# Tuning a nanobody against Sedimentisphaera thioredoxin-1

Target, thioredoxin-1 from Sedimentisphaera: MNQESKATSIKELGSRIKNGTWLVMFAAEWSSPCMRQAEILEAVEDSLREMGLKTAQLSSENFPELAERWSILAYPTILIIRNGSVKCRLIGVQSAESIWKAADRINKKQN

Starting nanobody: EVQLVESGGGVVQPGGSLRLSCVASRISLKLYLVAWYRQTPGNQRDWLATISTDGITRYADSVKGRFTVSRDNAKNTVYLQMNSLRPEDTALYYCRDLDYGYWGQGTLVTVSS

The site is mostly helical. One stretch runs from target Ile40 to Met51 and includes Ala43, Ser47 and Glu50, while another supplies Ala96, Glu97, Trp100 and Lys101. The nanobody meets them with its three CDR loops and part of its framework.

Numbering is sequential along each chain, with no antibody scheme applied. Mutated residues always belong to the binder, and the residues they contact belong to the target. Each trial modifies the template, the best design so far. All structures and outcomes here come from computation, not experiment.

## Trial 1

Three CDR3 mutations come together: Arg96 to Gln, Asp99 to Thr and Tyr100 to Phe. Arg96 rests against Ala43, Asp99 touches Ser95 and hydrogen-bonds to the Ala96 backbone, and Tyr100 grazes Arg36.

The result is a large predicted loss, with no reliable bound structure. Losing the aspartate's hydrogen bond could contribute, but the three effects cannot be separated.

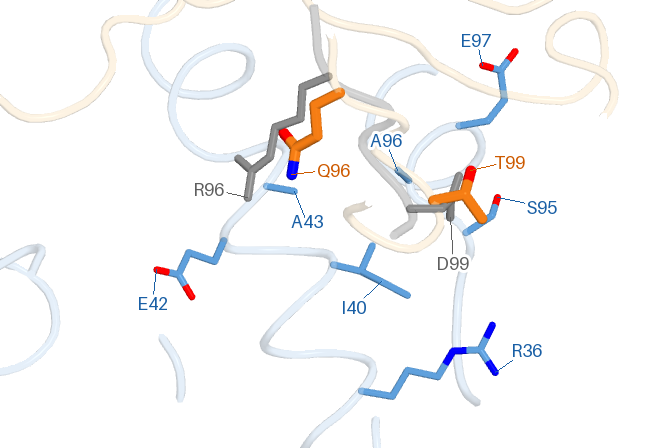
Asp99 to Thr and Arg96 to Gln near target Ala43, Ser95 and Ala96, with old side chains gray, new ones orange and target residues blue. Each close-up shows one of several predicted models, with close polar atoms joined by dashes; the text goes by what most predictions agree on, which may be fewer bonds.

## Trial 2

Leu33 goes to Ile, Thr57 to Ser and Leu98 to Val. In CDR1, Leu33 lies against Ala96, Glu97 and Trp100. Leu98 covers Ala43 and Val44, while Thr57 in CDR2 has no lasting contact.

This variant ranks far lower and cannot be placed confidently. Both leucine replacements stay hydrophobic but branch closer to the backbone, so shape may be the problem.

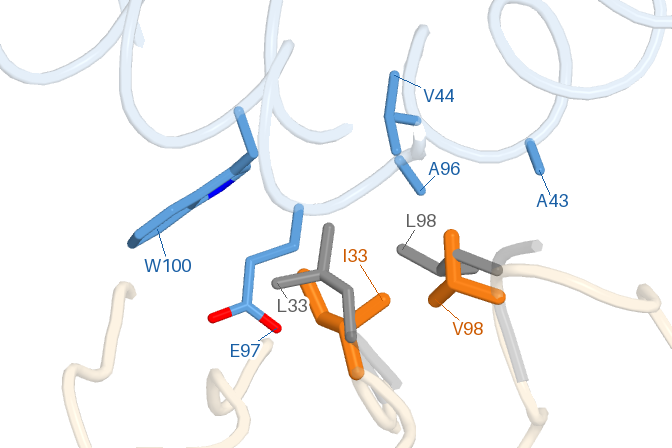
Leu33 to Ile and Leu98 to Val beside target Ala43, Val44, Ala96 and Trp100.

## Trial 3

Thr50 to Tyr changes a CDR2 residue that hydrogen-bonds to Ser47 and touches Trp100.

A large predicted loss follows, and the binding geometry becomes uncertain. Tyrosine keeps a hydroxyl but carries it on a long aromatic side chain, probably too bulky for this space.

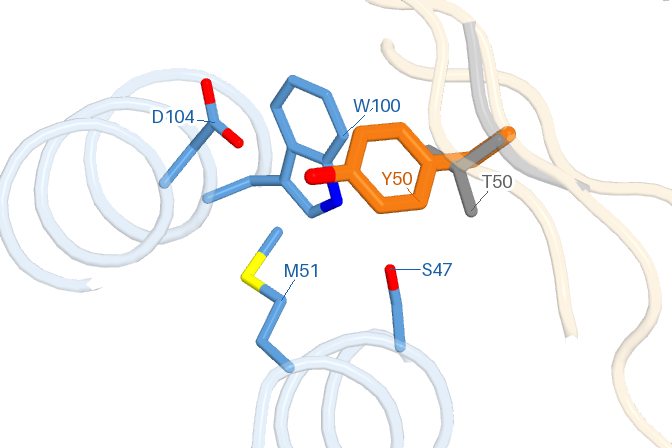
Thr50 to Tyr, laid onto the earlier design's pose, near target Ser47 and Trp100.

## Trial 4

Thr57 to Ser is paired with Arg58 to Gly. Thr57 makes no steady contact, whereas Arg58 lies along Met51 and Trp100 and forms a salt bridge with Asp104.

The pair ranks lower, without a dependable pose. Glycine removes the side chain that made all those contacts, so it is the likelier cause.

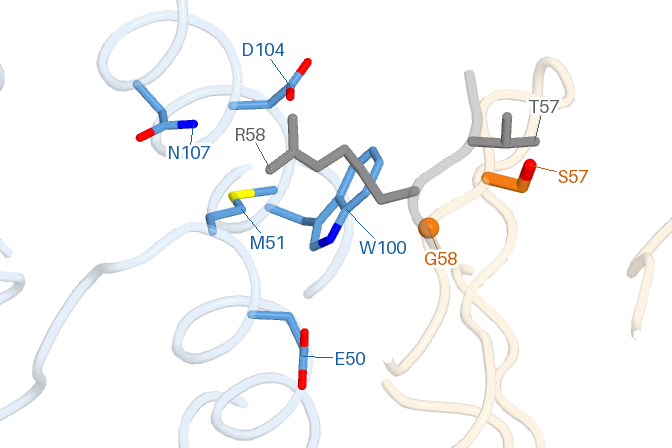
Arg58 to Gly and Thr57 to Ser, with target Met51, Trp100 and Asp104.

## Trial 5

The mutations are Ser52 to Lys, Leu98 to Phe and Tyr100 to Trp. The original residues touch Trp100, the Ala43 and Val44 pair, and the edge of Arg36, respectively.

The design ranks far lower and has no trustworthy placement. Every replacement is larger, making crowding plausible, and the lysine may also be repelled by target Lys101.

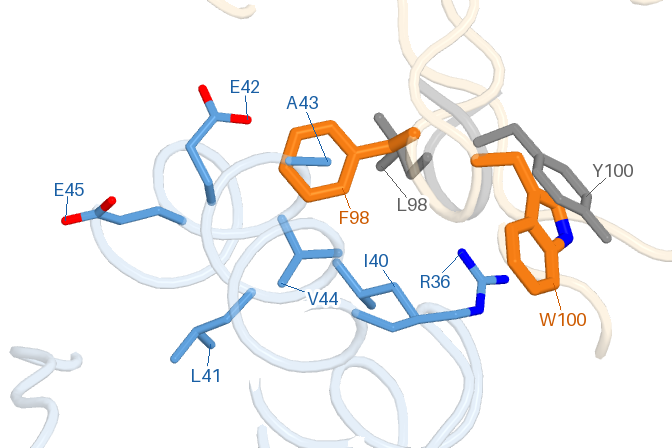
Leu98 to Phe and Tyr100 to Trp, laid onto the earlier design's pose, near target Arg36, Ala43 and Val44.

## Trial 6

Leu33 to Ile joins Arg96 to Ser and Asp99 to Asn. Leu33 contacts Ala96, Glu97 and Trp100, Arg96 contacts Ala43, and Asp99 bonds to the Ala96 backbone.

The predicted loss is large, leaving no credible complex to inspect. Ile33 has now appeared in two poorly ranked variants, but always in company, so its role is unresolved.

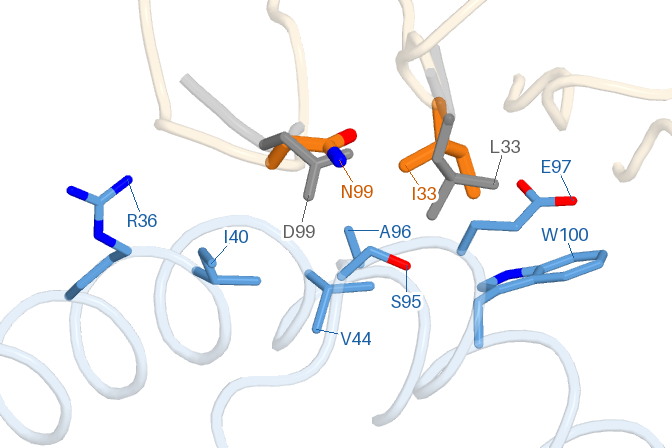
Asp99 to Asn and Leu33 to Ile beside target Ser95, Ala96, Glu97 and Trp100.

## Trial 7

Leu33 becomes Ser, Thr50 becomes Ile and Leu98 becomes His. The leucines lie against Ala96 and Ala43, respectively, among other residues, and Thr50 bonds to Ser47.

Together they bring a large predicted loss and an uncertain pose. Two hydrophobic contacts turn polar while a hydrogen-bonding hydroxyl disappears, and any of these changes could be responsible.

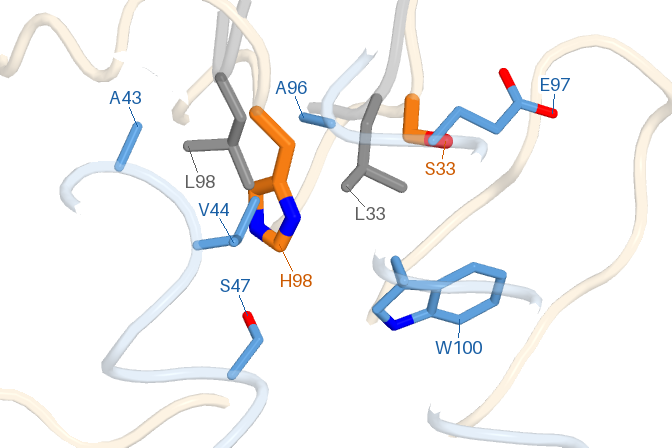
Leu98 to His and Leu33 to Ser near target Ala43, Val44, Ala96 and Trp100.

## Trial 8

Leu98, which covers Ala43 and Val44, is mutated alone to Thr.

The variant ranks lower. Thr98 still reaches Val44 but gives up Ala43, and neighboring binder Asp99 stops packing against Ala96. This suggests that the substitution disturbs how CDR3 sits, beyond its own contacts.

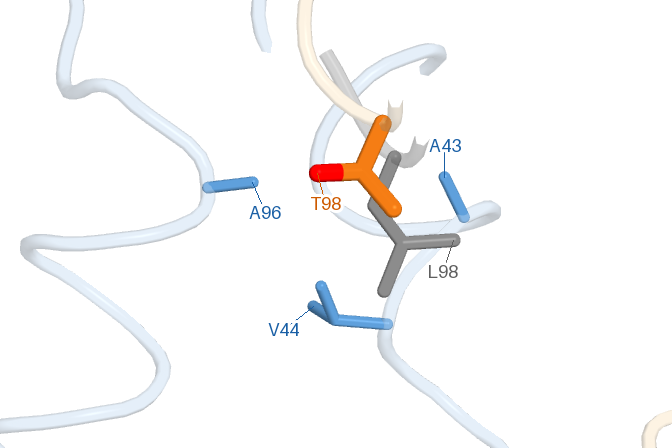
Leu98 to Thr with target Ala43, Val44 and Ala96.

## Trial 9

Leu98 to Arg alters the same contact with Ala43 and Val44.

Here the predicted loss is large, and no convincing pose emerges. A long, charged side chain is probably hard to accommodate against this small nonpolar patch, where it would shed water without a close counter-charge.

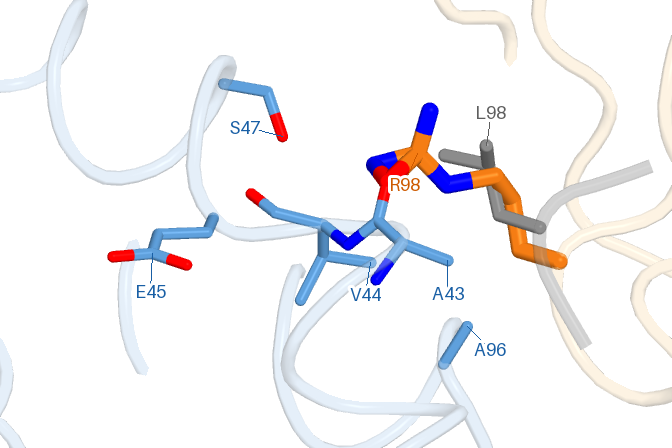
Leu98 to Arg near target Ala43, Val44 and Ser47.

## Trial 10

Arg96 to Lys keeps the positive charge of a residue that leans on Ala43.

It ranks lower, and its placement is unreliable. Charge alone is evidently insufficient. Arginine's flat guanidinium group may pack better or support the loop, though the contacts do not settle this.

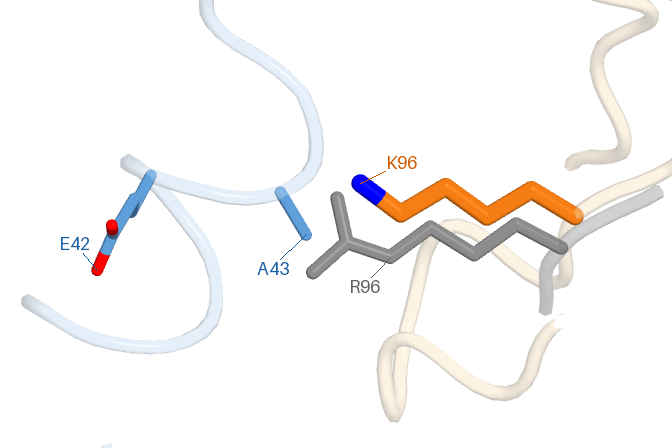
Arg96 to Lys beside target Glu42 and Ala43.

## Trial 11

Ser52 to Thr accompanies Thr57 to Ser. Ser52 touches Trp100, and Thr57 has no stable partner.

This is a predicted gain, and the variant becomes the template with both mutations. Thr52 contacts Glu97 and Lys101 as well as Trp100, while Ser57 stays out of the interface. The added methyl at 52 probably fills space against the helix, although neither mutation is tested alone.

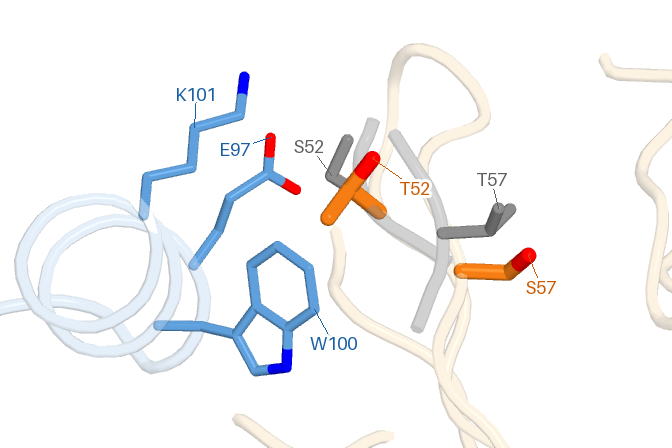
Ser52 to Thr and Thr57 to Ser, with target Glu97, Trp100 and Lys101.

## Trial 12

Asp54 goes to Gln, Tyr59 to Trp and Leu98 to Glu. Asp54 forms a salt bridge with Lys101 while sitting near the like-charged Glu97. Tyr59 brushes Glu50, and Leu98 rests on Ala43 and Val44.

The combination ranks far lower, with no confident placement. Removing the salt bridge and putting a charge against a nonpolar patch are both plausible costs.

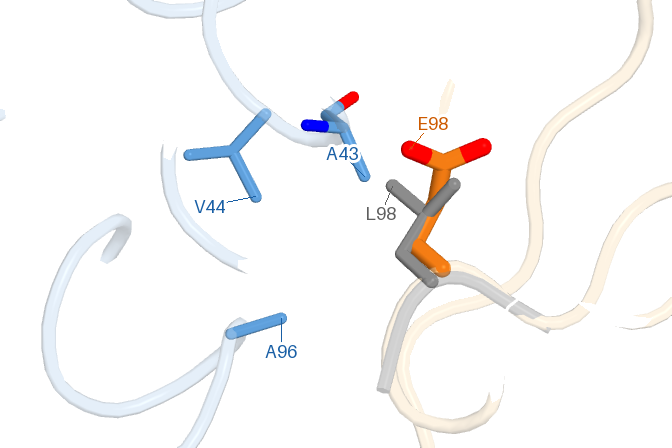
Leu98 to Glu, laid onto the earlier design's pose, near target Ala43, Val44 and Ala96.

## Trial 13

Ile56 to Val and Leu98 to Ser shorten two side chains, the first touching Trp100 and the second Ala43 and Val44.

The ranking is essentially unchanged, so the template stays. Val56 keeps its Trp100 contact, while Ser98 only skims Ile40, Ala43, Val44 and Ala96. Binder Thr50 loses its bond to Ser47, and binder Tyr100 its contact with Arg36. Leucine at 98 thus seems dispensable in this setting, but the contacts do not explain why serine fares better than threonine did.

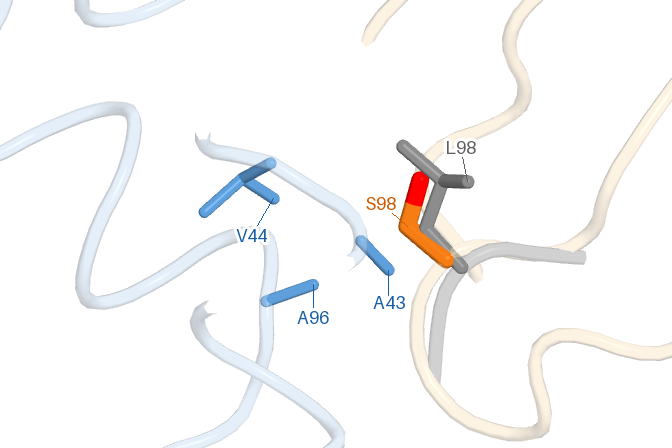
Leu98 to Ser with target Ala43, Val44 and Ala96.

## Trial 14

Arg58 is mutated to Leu. In the current template, the arginine touches Glu50, Met51 and Trp100 and makes salt bridges with Glu50 and Asp104.

The variant ranks higher and is the new template. Leu58 nestles among Ser47, Glu50, Met51 and Trp100, although binder Thr52 slips off Glu97. Compact hydrophobic packing seems to outweigh both salt bridges, which are often worth little when exposed to water.

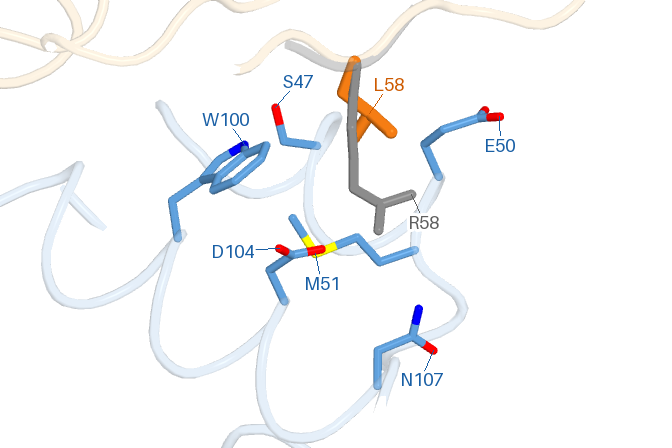
Arg58 to Leu among target Ser47, Glu50, Met51, Trp100 and Asp104.

## Trial 15

Tyr32 becomes Leu, Thr53 becomes Ser and Ile56 becomes Leu. Tyr32 in CDR1 has no steady partner. Thr53 packs against Glu97 and hydrogen-bonds to it through both backbone and side chain, and Ile56 touches Trp100.

A predicted gain carries all three into the template. Ser53 keeps both hydrogen bonds without the packing, Leu56 stays on Trp100, and Leu32 grazes Glu97. These modest differences do not reveal which mutation helps.

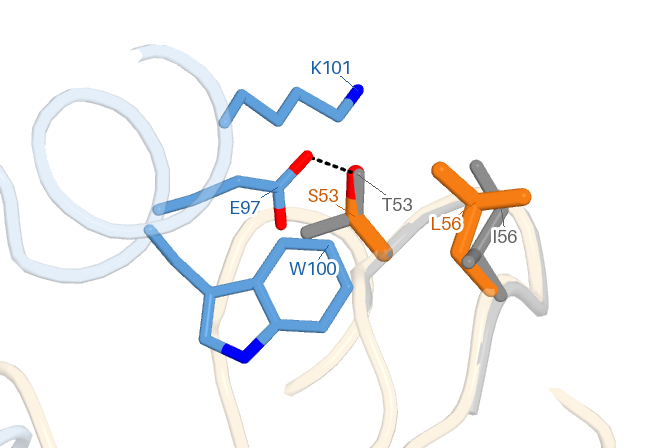
Thr53 to Ser and Ile56 to Leu beside target Glu97, Trp100 and Lys101.

## Trial 16

Asp54 to Glu is combined with Leu58 to His. Asp54 pairs with Lys101 close to Glu97, and Leu58 sits among Ser47, Glu50, Met51 and Trp100.

The outcome is a large predicted loss with an unresolved pose. The longer acid might approach Glu97 too closely, or the rigid histidine ring might fit poorly.

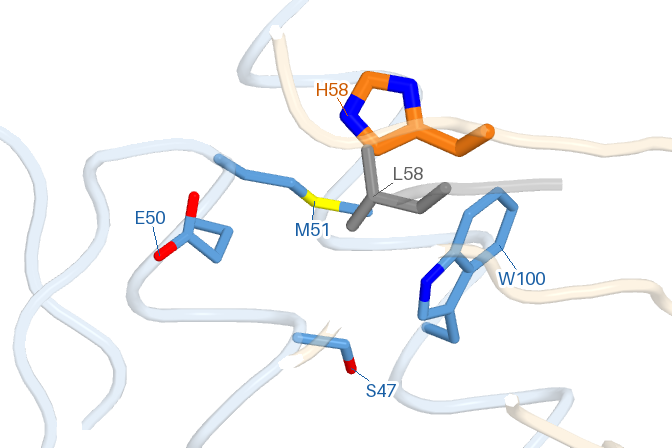
Leu58 to His near target Ser47, Glu50, Met51 and Trp100.

## Trial 17

Leu58 to Phe is the sole change, at the contact with Ser47, Glu50, Met51 and Trp100.

It ranks far lower and yields no reliable complex. Since phenylalanine is also hydrophobic, the likely problem is shape: a broad ring cannot bend away as arginine's flexible chain can.

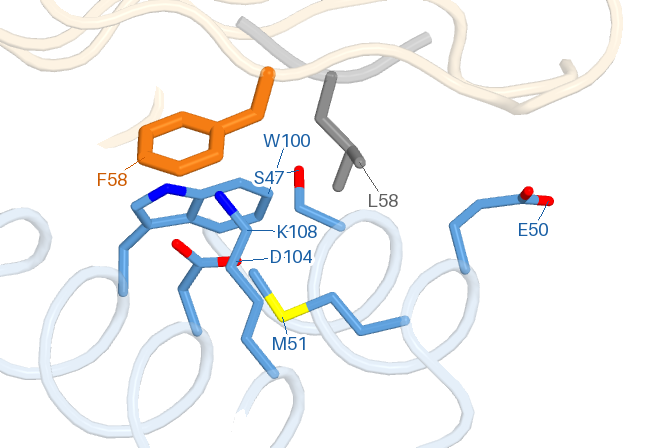
Leu58 to Phe with target Ser47, Glu50, Met51 and Trp100.

## Trial 18

Leu58 goes to Asn and Tyr59 to Val. Leu58 lies against Ser47, Glu50, Met51 and Trp100, while Tyr59 only brushes Glu50.

The variant ranks about level, and the template is retained. Asn58 hydrogen-bonds to the backbone and side chain of Ser47 and still touches Trp100, while Val59 skims Glu50. Binder Arg96 leaves Ala43, and binder Asp99 comes near the like-charged Glu97. Asparagine is close to leucine in size, and its hydrogen bonds may offset the lost packing.

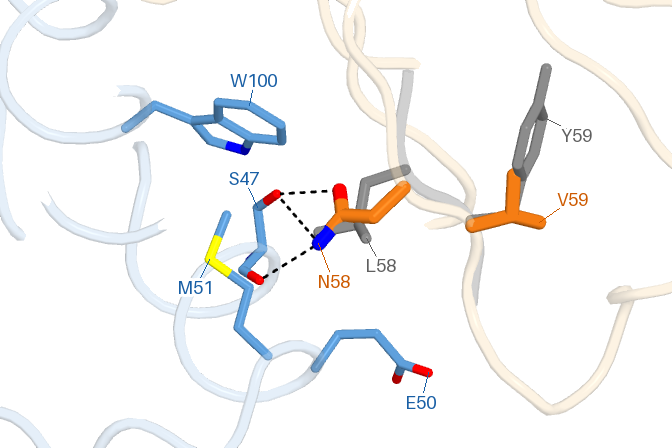
Leu58 to Asn and Tyr59 to Val near target Ser47, Glu50, Met51 and Trp100.

## What this target wants

The best design comes from trial 15. It carries Leu32, Thr52, Ser53, Leu56, Ser57 and Leu58, ranks far higher than the start, and has a confidently predicted interface.

Final sequence: EVQLVESGGGVVQPGGSLRLSCVASRISLKLLLVAWYRQTPGNQRDWLATITSDGLSLYADSVKGRFTVSRDNAKNTVYLQMNSLRPEDTALYYCRDLDYGYWGQGTLVTVSS

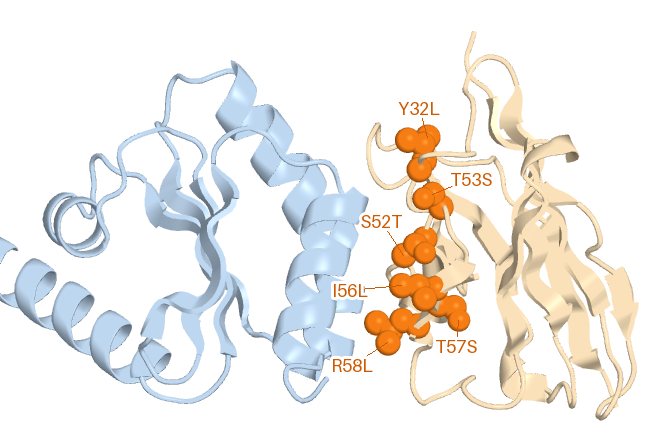
The final complex, with the target pale blue, the binder pale orange and side chains that differ from the start as orange spheres.

The predictions favor compact side chains around target Trp100, supplied by binder Leu33, Thr52, Leu56 and Leu58. Position 58 gives the clearest evidence: leucine improves on arginine, and asparagine appears tolerable alongside Val59.

Polar contacts frame this patch. The favored design has small hydroxyl residues at binder 50 and 53, bonding to target Ser47 and Glu97. Binder Asp54 pairs with Lys101, and binder Asp99 bonds to the Ala96 backbone, though neither aspartate is tested alone. Against target Ala43, the predictions prefer binder Arg96 to lysine and Leu98 to threonine or arginine, with Ser98 tolerated alongside Val56.

The changes most clearly disfavored are bulky aromatic rings at binder 50 or 58 and a long, charged side chain at 98.